# Side-chain requirements of a minibinder for a tetratricopeptide repeat protein

The site on this tetratricopeptide repeat protein from the Bacillus cereus group poses a mixed chemical problem. Its helices expose nonpolar side chains among lysines, arginines and glutamates, so a binder must cover greasy surface without stranding the neighboring charges. All structures and binding outcomes described here are computational predictions, not measurements.

Target sequence: NSDFLSEREIHIMQTMAIFHGENKEYEKSIKILKRCLTNFNKLDFPRDKEIKLKLMLNLAKCFDFTYQYEEAIKYIDKGIKLAINLHTLYLLGELFYLKGQCLLKMKQHNVEDVIYNWKKALFIFELTEKEYYIKMVQDELIEIQNKKHS

Starting binder, 78 residues: SPESESGRPMTLDVALELLDQEMEDYGISKKIRKETLAEVKKALEAADDDDEGFDERVLELIRRAYAKQKKIDEENNN

The predicted pose of the binder on its target:
């Protein structure tokens, strides 16, 4: 019926959801991403299991941008667990990095938890040679560690 | 602020590029992809803020592209 999405249609609709998120239409993006996730879970033999990681990261980003940090972390943790179960580094650095960002924005964050997640992100970015992210995370780690003296 | 390794925002042109790549990976011919993307572009440019139906329009256009290619493939396979 009209609500069913094939695996390739999930790829297309995720692109549309990212487009909506870039236009700050986060509610539309979340609706599409959840539909994609529901339909992915109905697939008998998905060929690209890593798309579920991308769905979870994009959902977490939408919740982060709408200040729903606990909900964002819920999807991040599911994504980290999924990446481990799939034996992949795909998006793992990004997941740890976003978790640190969400933790930092929470009302009563533990700075050591932020540093822990950002150090994990840095390690993964180094393994995957993502030089832009390596420099960015290193700078942020230096800044947050300097603020600990206050 | 963190960015993906591409670092590029998802503009209309980038979204169309990604849709083109998805259709190409599925084996849809260049002619059909160009026709489909022109219609998708029109739909995205015409969409109002509250038009929930435009996502269904894009899906419909993509499904039409798949059907056209399947018909061609069946004719060429014989």
């Amino acid at each position: 019926n009209s609500d069913f999405l094939s695996e390739r249609e999930i790829h297309i609709m995720q692109t549309m959801a990212i487009f909506h998120g870039e236009n700050k239409e986060y509610e539309k993006s979340i609706k599409i991403l959840k539909r994609c996730l529901t339909n992915f879970n109905k697939l008998d033999f998905p060929r690209d299991k890593e798309i579920k990681l991308k769905l979870m990261l994009n959902l977490a980003k939408c919740f982060d941008f709408t200040y729903q940090y606990e909900e964002a972390i819920k999807y991040i943790d599911k994504g980290i667990k999924l990446a481990i179960n799939l034996h992949t580094l795909y998006l793992l650095g990004e997941l740890f990095y976003l978790k640190g960002q969400c933790l930092l924005k929470m009302k009563q964050h533990n700075v050591e938890d932020v540093i822990y997640n950002w150090k994990k992100a840095l390690f993964i970015f180094e393994l995957t040679e993502k030089e832009y992210y390596i420099k960015m995370v290193q700078d942020e780690l230096i800044e947050i560690q300097n603020k600990k003296h206050s | 602020s963190p960015e993906s390794e591409s670092g590029r925002p998802m503009t209309l042109d980038v979204a169309l590029e990604l849709l083109d790549q998805e259709m190409e990976d599925y084996g849809i011919s260049k002619k059909i992809r160009k026709e489909t993307l022109a219609e998708v572009k029109k739909a995205l440019e015409a969409a109002d803020d509250d038009d929930e139906g435009f996502d269904e329009r894009v899906l419909e256009l993509i499904r039409r592209a798949y059907a056209k290619q399947k018909k061609i493939d069946e004719e060429n396979n014989n």

Mutations always refer to the binder. Each design is built on, and compared with, the best design so far.

## 1. R63Y

Binder R63, in helix 3, forms a salt bridge with target E9 and a hydrogen bond to the backbone of target F4. The calculation strongly disfavors tyrosine, and R63 stays. The variant cannot be placed reliably on the target, plausibly because a neutral ring cannot reproduce arginine's paired interactions.

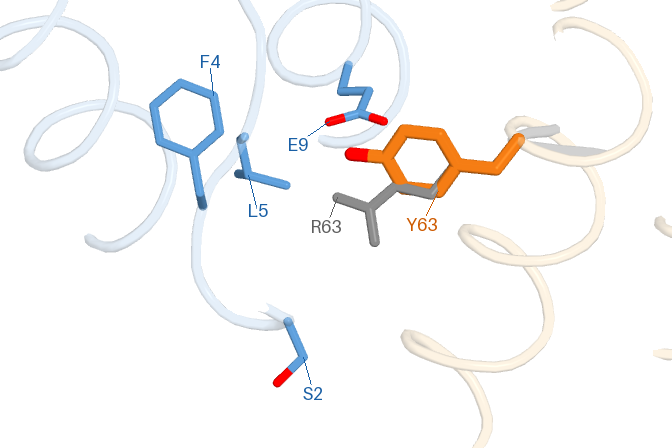
R63Y laid onto the earlier pose, with the old side chain gray, the new one orange, and target F4, L5 and E9 blue. Throughout, dashed lines are the polar contacts of just the one model drawn; the description keeps to bonds found in a majority of the models.

## 2. P2F

Binder P2, in the N-terminal loop, has no consistent target contact. With phenylalanine, predicted affinity increases greatly, and P2F is carried forward. The ring nestles among target I18, G21, E22, Y26, K61, C62 and F65, while its backbone hydrogen-bonds to target E22. Filling this pocket between helices probably explains the gain.

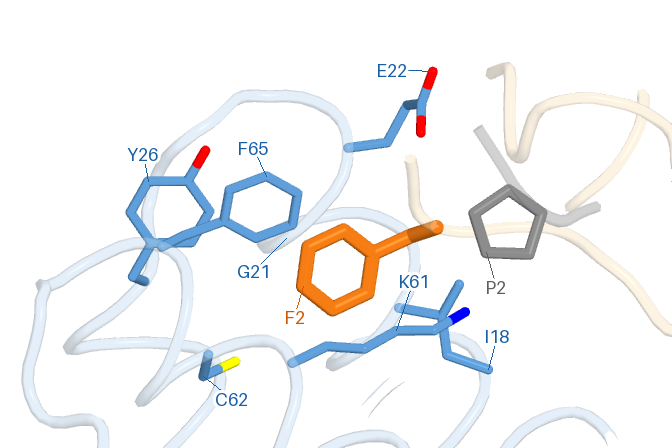
P2F among target I18, G21, Y26 and F65, with the old binder laid onto the new pose.

## 3. F2L+L18Y

Binder F2 occupies the pocket, and L18, in helix 1, rests against target T15. Predicted affinity is essentially unchanged, and neither mutation is kept. Y18 still meets target T15. L2 loses target E22, Y26 and F65, but it and binder E3 now reach target N58, which may compensate.

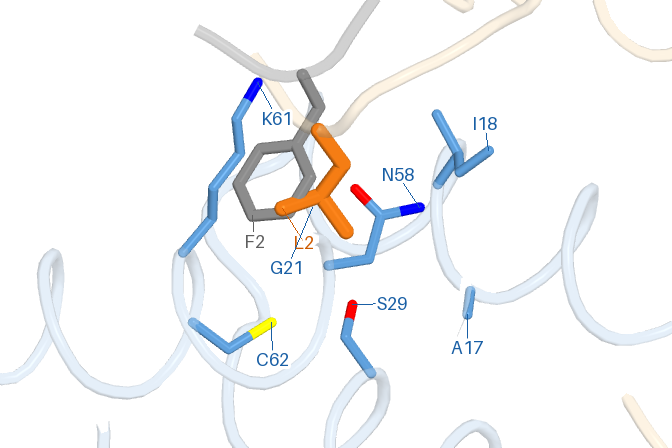
F2L with target I18, G21, N58, K61 and C62.

## 4. L44I+F54M

In the best design so far, L44 of helix 2 touches target F19, and F54 of helix 3 touches target H20. The pair is strongly favored by the calculation and is retained. I44 keeps target F19, and both new side chains contact target M16. A closer nonpolar fit around that methionine is plausible, although neither mutation can be credited alone.

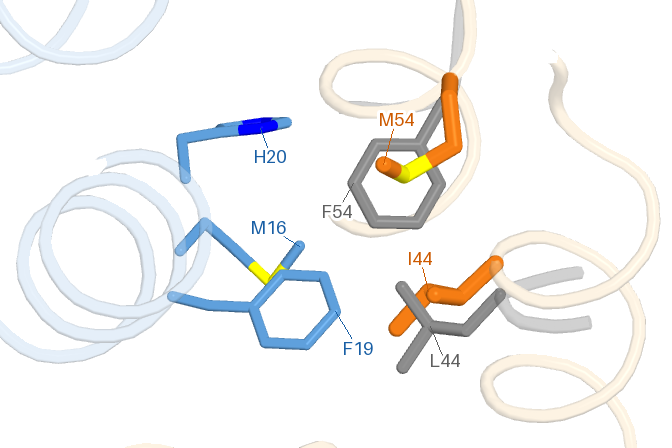
L44I+F54M with target M16, F19 and H20.

## 5. F2K+L59M

Binder F2 fills the pocket, while L59, in helix 3, lies against target E9 and M13. Predicted affinity decreases sharply, and both mutations are dropped. M59 keeps those partners and adds target I12, whereas K2 leaves the pocket and only grazes target K54. The cost of burying a charge makes lysine the likelier cause.

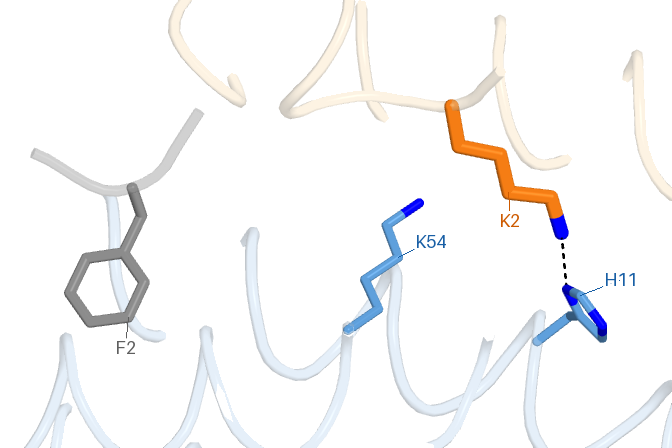
F2K with target H11 and K54, the old binder laid onto the new pose.

## 6. S29N+D49S

Both binder positions lie in loops. S29 has no regular partner, and D49 sits near the like-charged target E25 while its backbone hydrogen-bonds to target K28. The calculation is indifferent, so neither is adopted. N29 remains unengaged, and S49 keeps the backbone bond. Removing the charge repulsion apparently matters little.

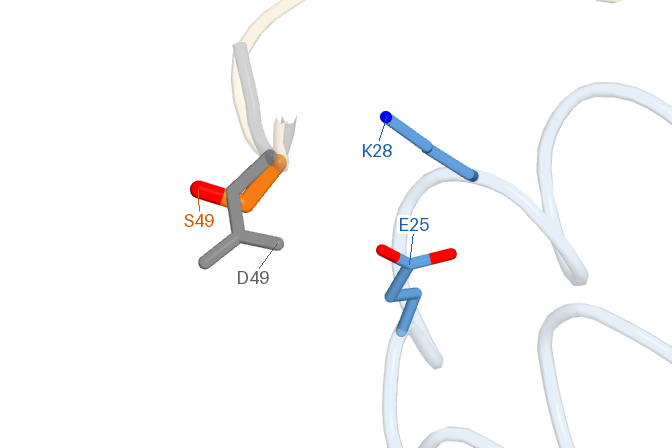
D49S with target E25 and K28.

## 7. Y26M+S29N

Binder Y26, in helix 1, leans on target R8, and S29 lacks a lasting contact. This design is heavily disfavored by the calculation and set aside. The binder takes a different pose, with M26 against target M16, F19 and H20 and N29 still free. The local contacts do not explain the shift.

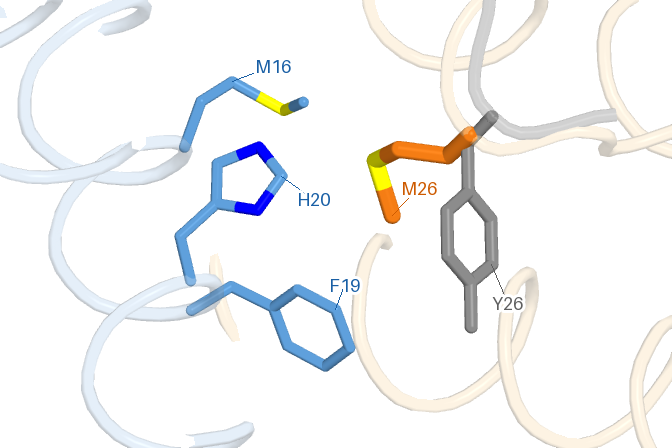
Y26M with target M16, F19 and H20, the old binder laid onto the new pose.

## 8. E3V+Y26M

Binder loop residue E3 brushes target I18 and Y133, while binder Y26 meets target R8. Predicted affinity holds level, and the pair is not kept. V3 skims target K61, and M26 stays on target R8, which gains a salt bridge to binder E22. Methionine therefore need not disturb the pose.

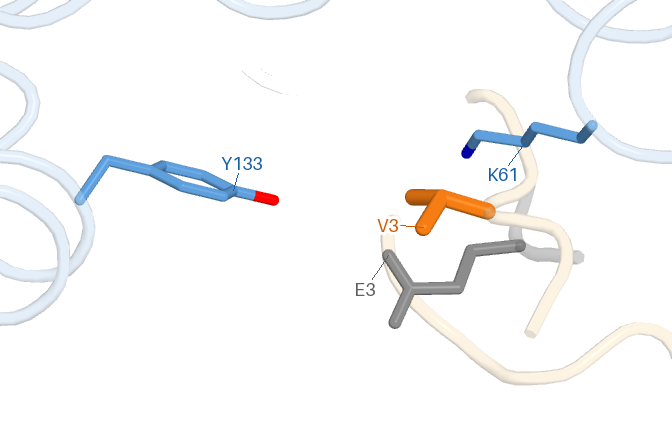
E3V with target K61 and Y133.

## 9. D49S

Binder D49, close to target E25 and bonded to target K28, now changes alone. The calculation shows no real preference, and aspartate remains. S49 preserves the hydrogen bond, as expected for an interaction made through the backbone.

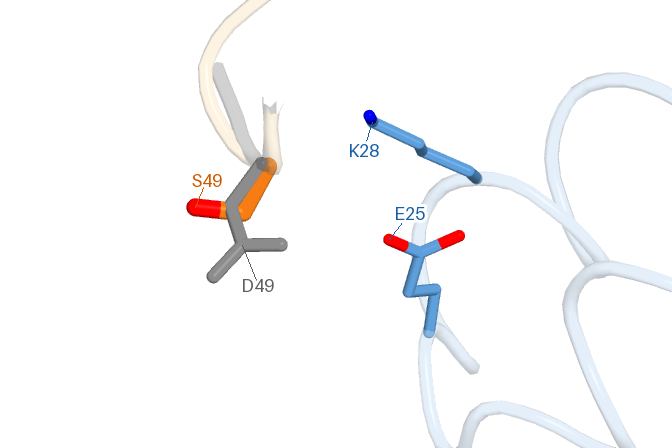
D49S beside target E25 and K28.

## 10. E5D+M10W

In the binder's N-terminal loop, E5 forms a salt bridge with target K54 and hydrogen-bonds to target Y90, while M10 covers target T15, I18 and F19. Predicted affinity decreases, so both original residues stay. D5 keeps the salt bridge but loses target Y90, and W10 trades target F19 for target E22. Shorter reach, added bulk or both could be responsible.

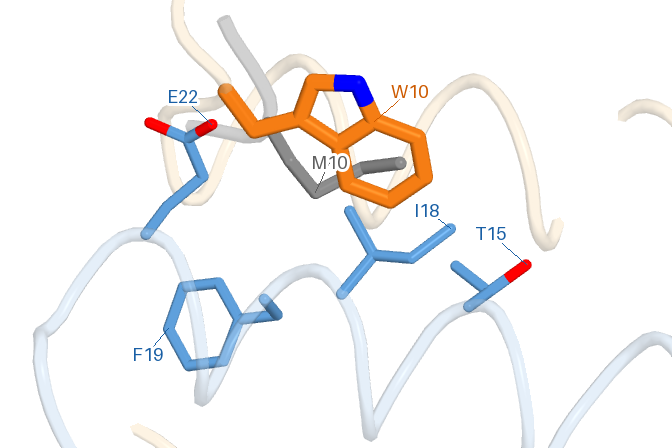
M10W with target T15, I18, F19 and E22.

## 11. L18T+Y26M

Along binder helix 1, L18 touches target T15 and Y26 touches target R8. The calculation favors this combination, which becomes the best design so far. Both replacements keep their partners, and binder E22 gains a hydrogen bond to target T15. The smaller threonine may make room for that bond, but its contribution is not isolated.

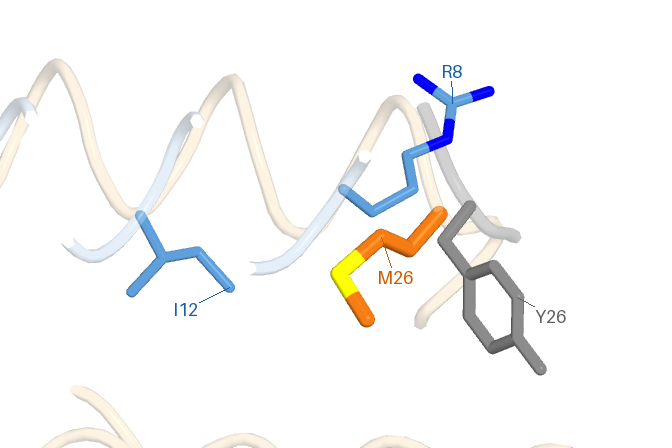
Y26M with target R8 and I12.

## 12. S1W+E56Y

The backbone of the binder's terminal S1 hydrogen-bonds to target K61, and E56, in helix 3, forms a salt bridge with target R35. The design is disfavored by the calculation and discarded. W1 keeps the backbone bond, while Y56 contacts target R35 through packing and a hydrogen bond. Losing that charge pair may contribute, as may the loss of binder E22's bond to target T15, despite new salt bridges to target R8.

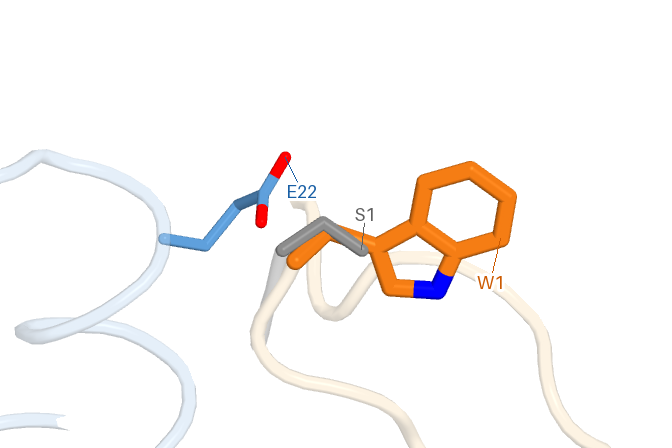
S1W with target E22.

## 13. F2I+A15G

Binder F2 sits in the pocket, and A15, in helix 1, abuts target F19. A decrease in predicted affinity follows, and neither mutation is retained. I2 loses target E22, Y26 and C62, and G15 makes only glancing contact with target T15. Reduced packing at both positions is a likely cause, and glycine may also loosen the helix.

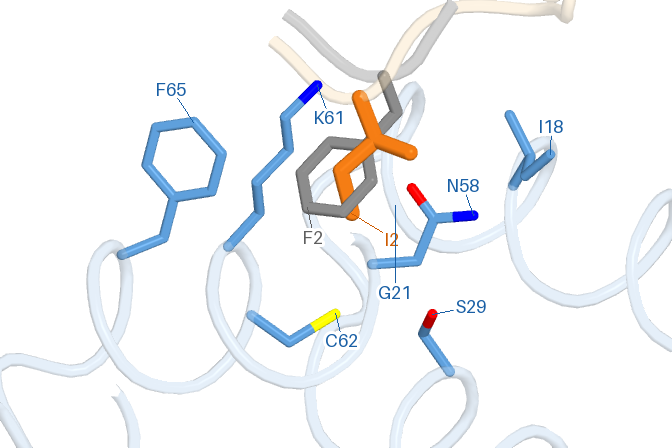
F2I with target I18, G21, K61 and F65.

## 14. E3W+D55L

Binder E3 now hydrogen-bonds to target Y133. D55, in helix 3, hydrogen-bonds to target H20 and touches target I32. Predicted affinity decreases steeply, and the pair is rejected. W3 takes over the pocket, displacing binder F2 from target I18 and G21, while L55 contacts target M13, M16 and I32 without the histidine bond. Either disruption could outweigh the added nonpolar contact.

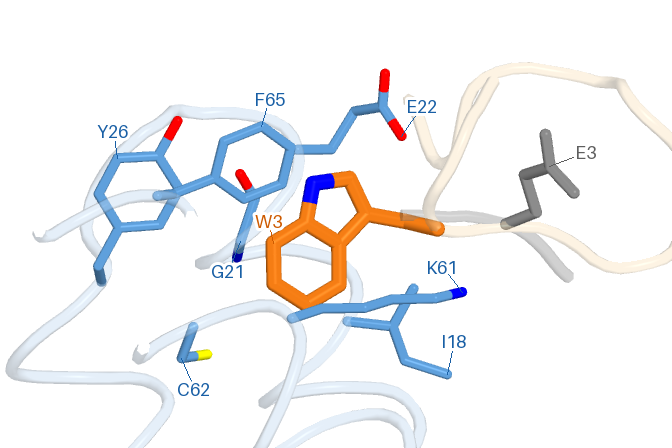
E3W among target I18, G21, Y26 and F65.

## 15. D49S+E52D

Binder D49 holds target K28 through its backbone, and E52, in helix 3, has no persistent partner. The calculation rates the variant about equal, and it is not carried forward. S49 keeps the bond and D52 scarcely reaches target K28, suggesting that both side chains are peripheral.

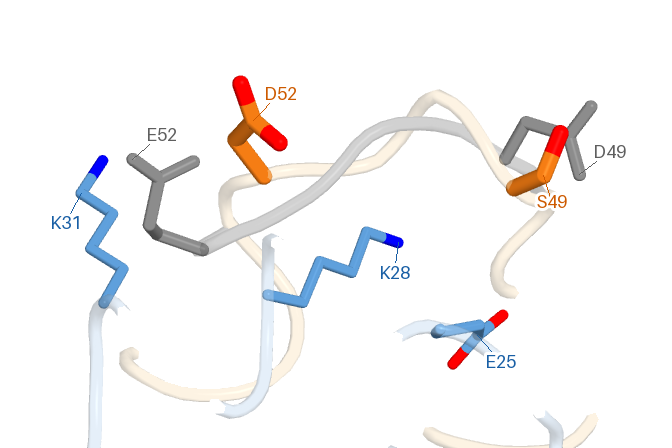
D49S+E52D with target E25, K28 and K31.

## 16. D51L

Binder loop residue D51 lightly touches target K28. Leucine leaves predicted affinity much the same and is not adopted. It lies against target H20, E25 and K28, but binder D49 loses its bond to target K28 and binder M54 loses target M16. These changes may cancel.

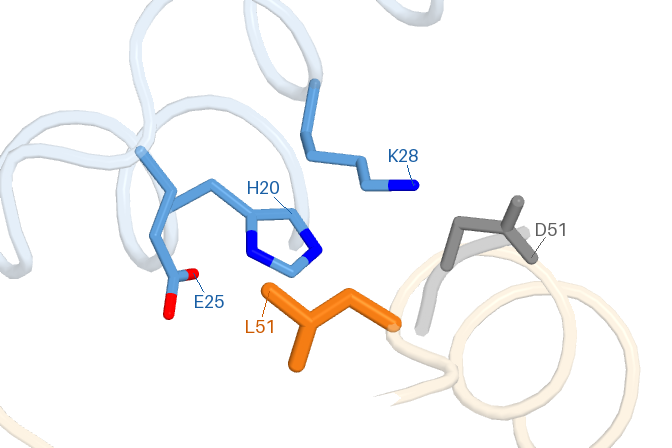
D51L with target H20, E25 and K28.

## 17. D25E+E52Q

Binder D25, in helix 1, makes a backbone hydrogen bond to target R8, whereas E52 is unengaged. Neither favored nor disfavored by the calculation, the pair is left out. E25 replaces the bond with packing against target R8, seemingly an even exchange, and Q52 only brushes target K28 and K31.

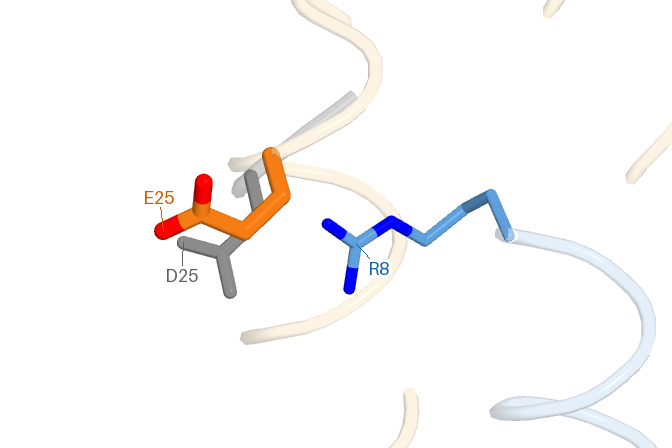
D25E with target R8.

## 18. E22D

Binder E22, in helix 1, lies along target H11 and I12 and hydrogen-bonds to target T15. Predicted affinity hardly moves, and glutamate stays. The shorter D22 keeps both packing partners and bonds to target H11 instead, apparently an adequate substitute.

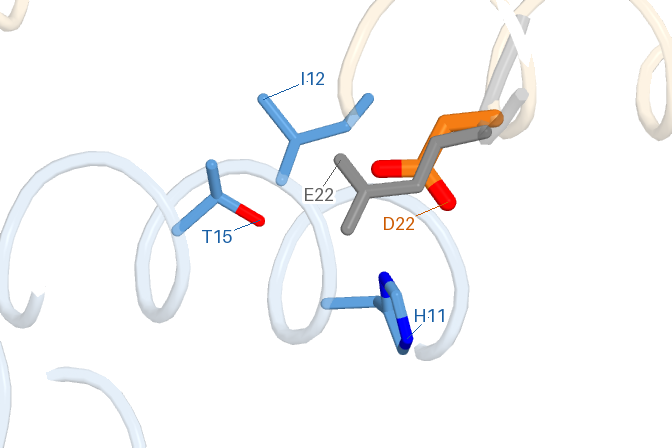
E22D with target H11, I12 and T15.

## What the target asks of a binder

The best design overall is design 11, which carries P2F+L18T+Y26M+L44I+F54M. It is strongly favored over the start by the calculation, and its interface is predicted with confidence.

Final sequence: SFESESGRPMTLDVALETLDQEMEDMGISKKIRKETLAEVKKAIEAADDDDEGMDERVLELIRRAYAKQKKIDEENNN

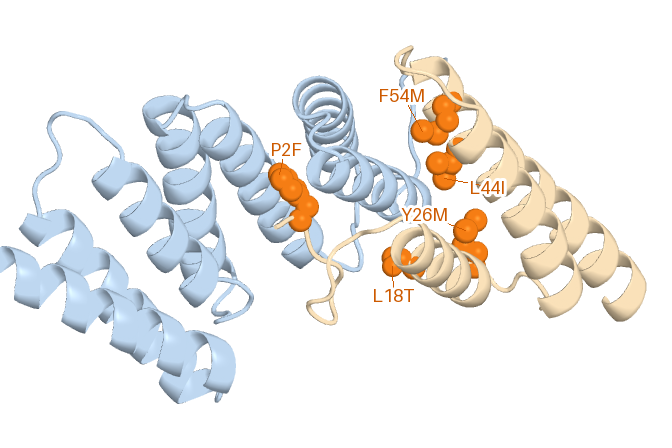
The final complex, with the target pale blue, the binder pale orange and side chains that differ from the start as orange spheres.

The predictions favor a substantial hydrophobic side chain at binder position 2, in the pocket lined by target I18, G21, Y26 and F65. Phenylalanine has the clearest support, with leucine comparable alongside L18Y. They also favor nonpolar cover for target M16 and F19, supplied by binder I44 and M54 together with M10 and A15. In helix 1, T18 and M26 are favored as a pair.

Around this core, the favored designs keep polar partners matched: binder R63 with target E9 above all, and, on less direct evidence, binder E56 with target R35, D55 with target H20, and E5 with target K54 and Y90. Binder positions 22, 25, 49, 51 and 52 tolerate the mutations tried without benefiting. The predictions argue against tyrosine at position 63 and, judging from paired mutations, against lysine at position 2, a competing tryptophan at position 3, thinner packing on target F19, and exchanging matched acidic residues for bulky neutral ones.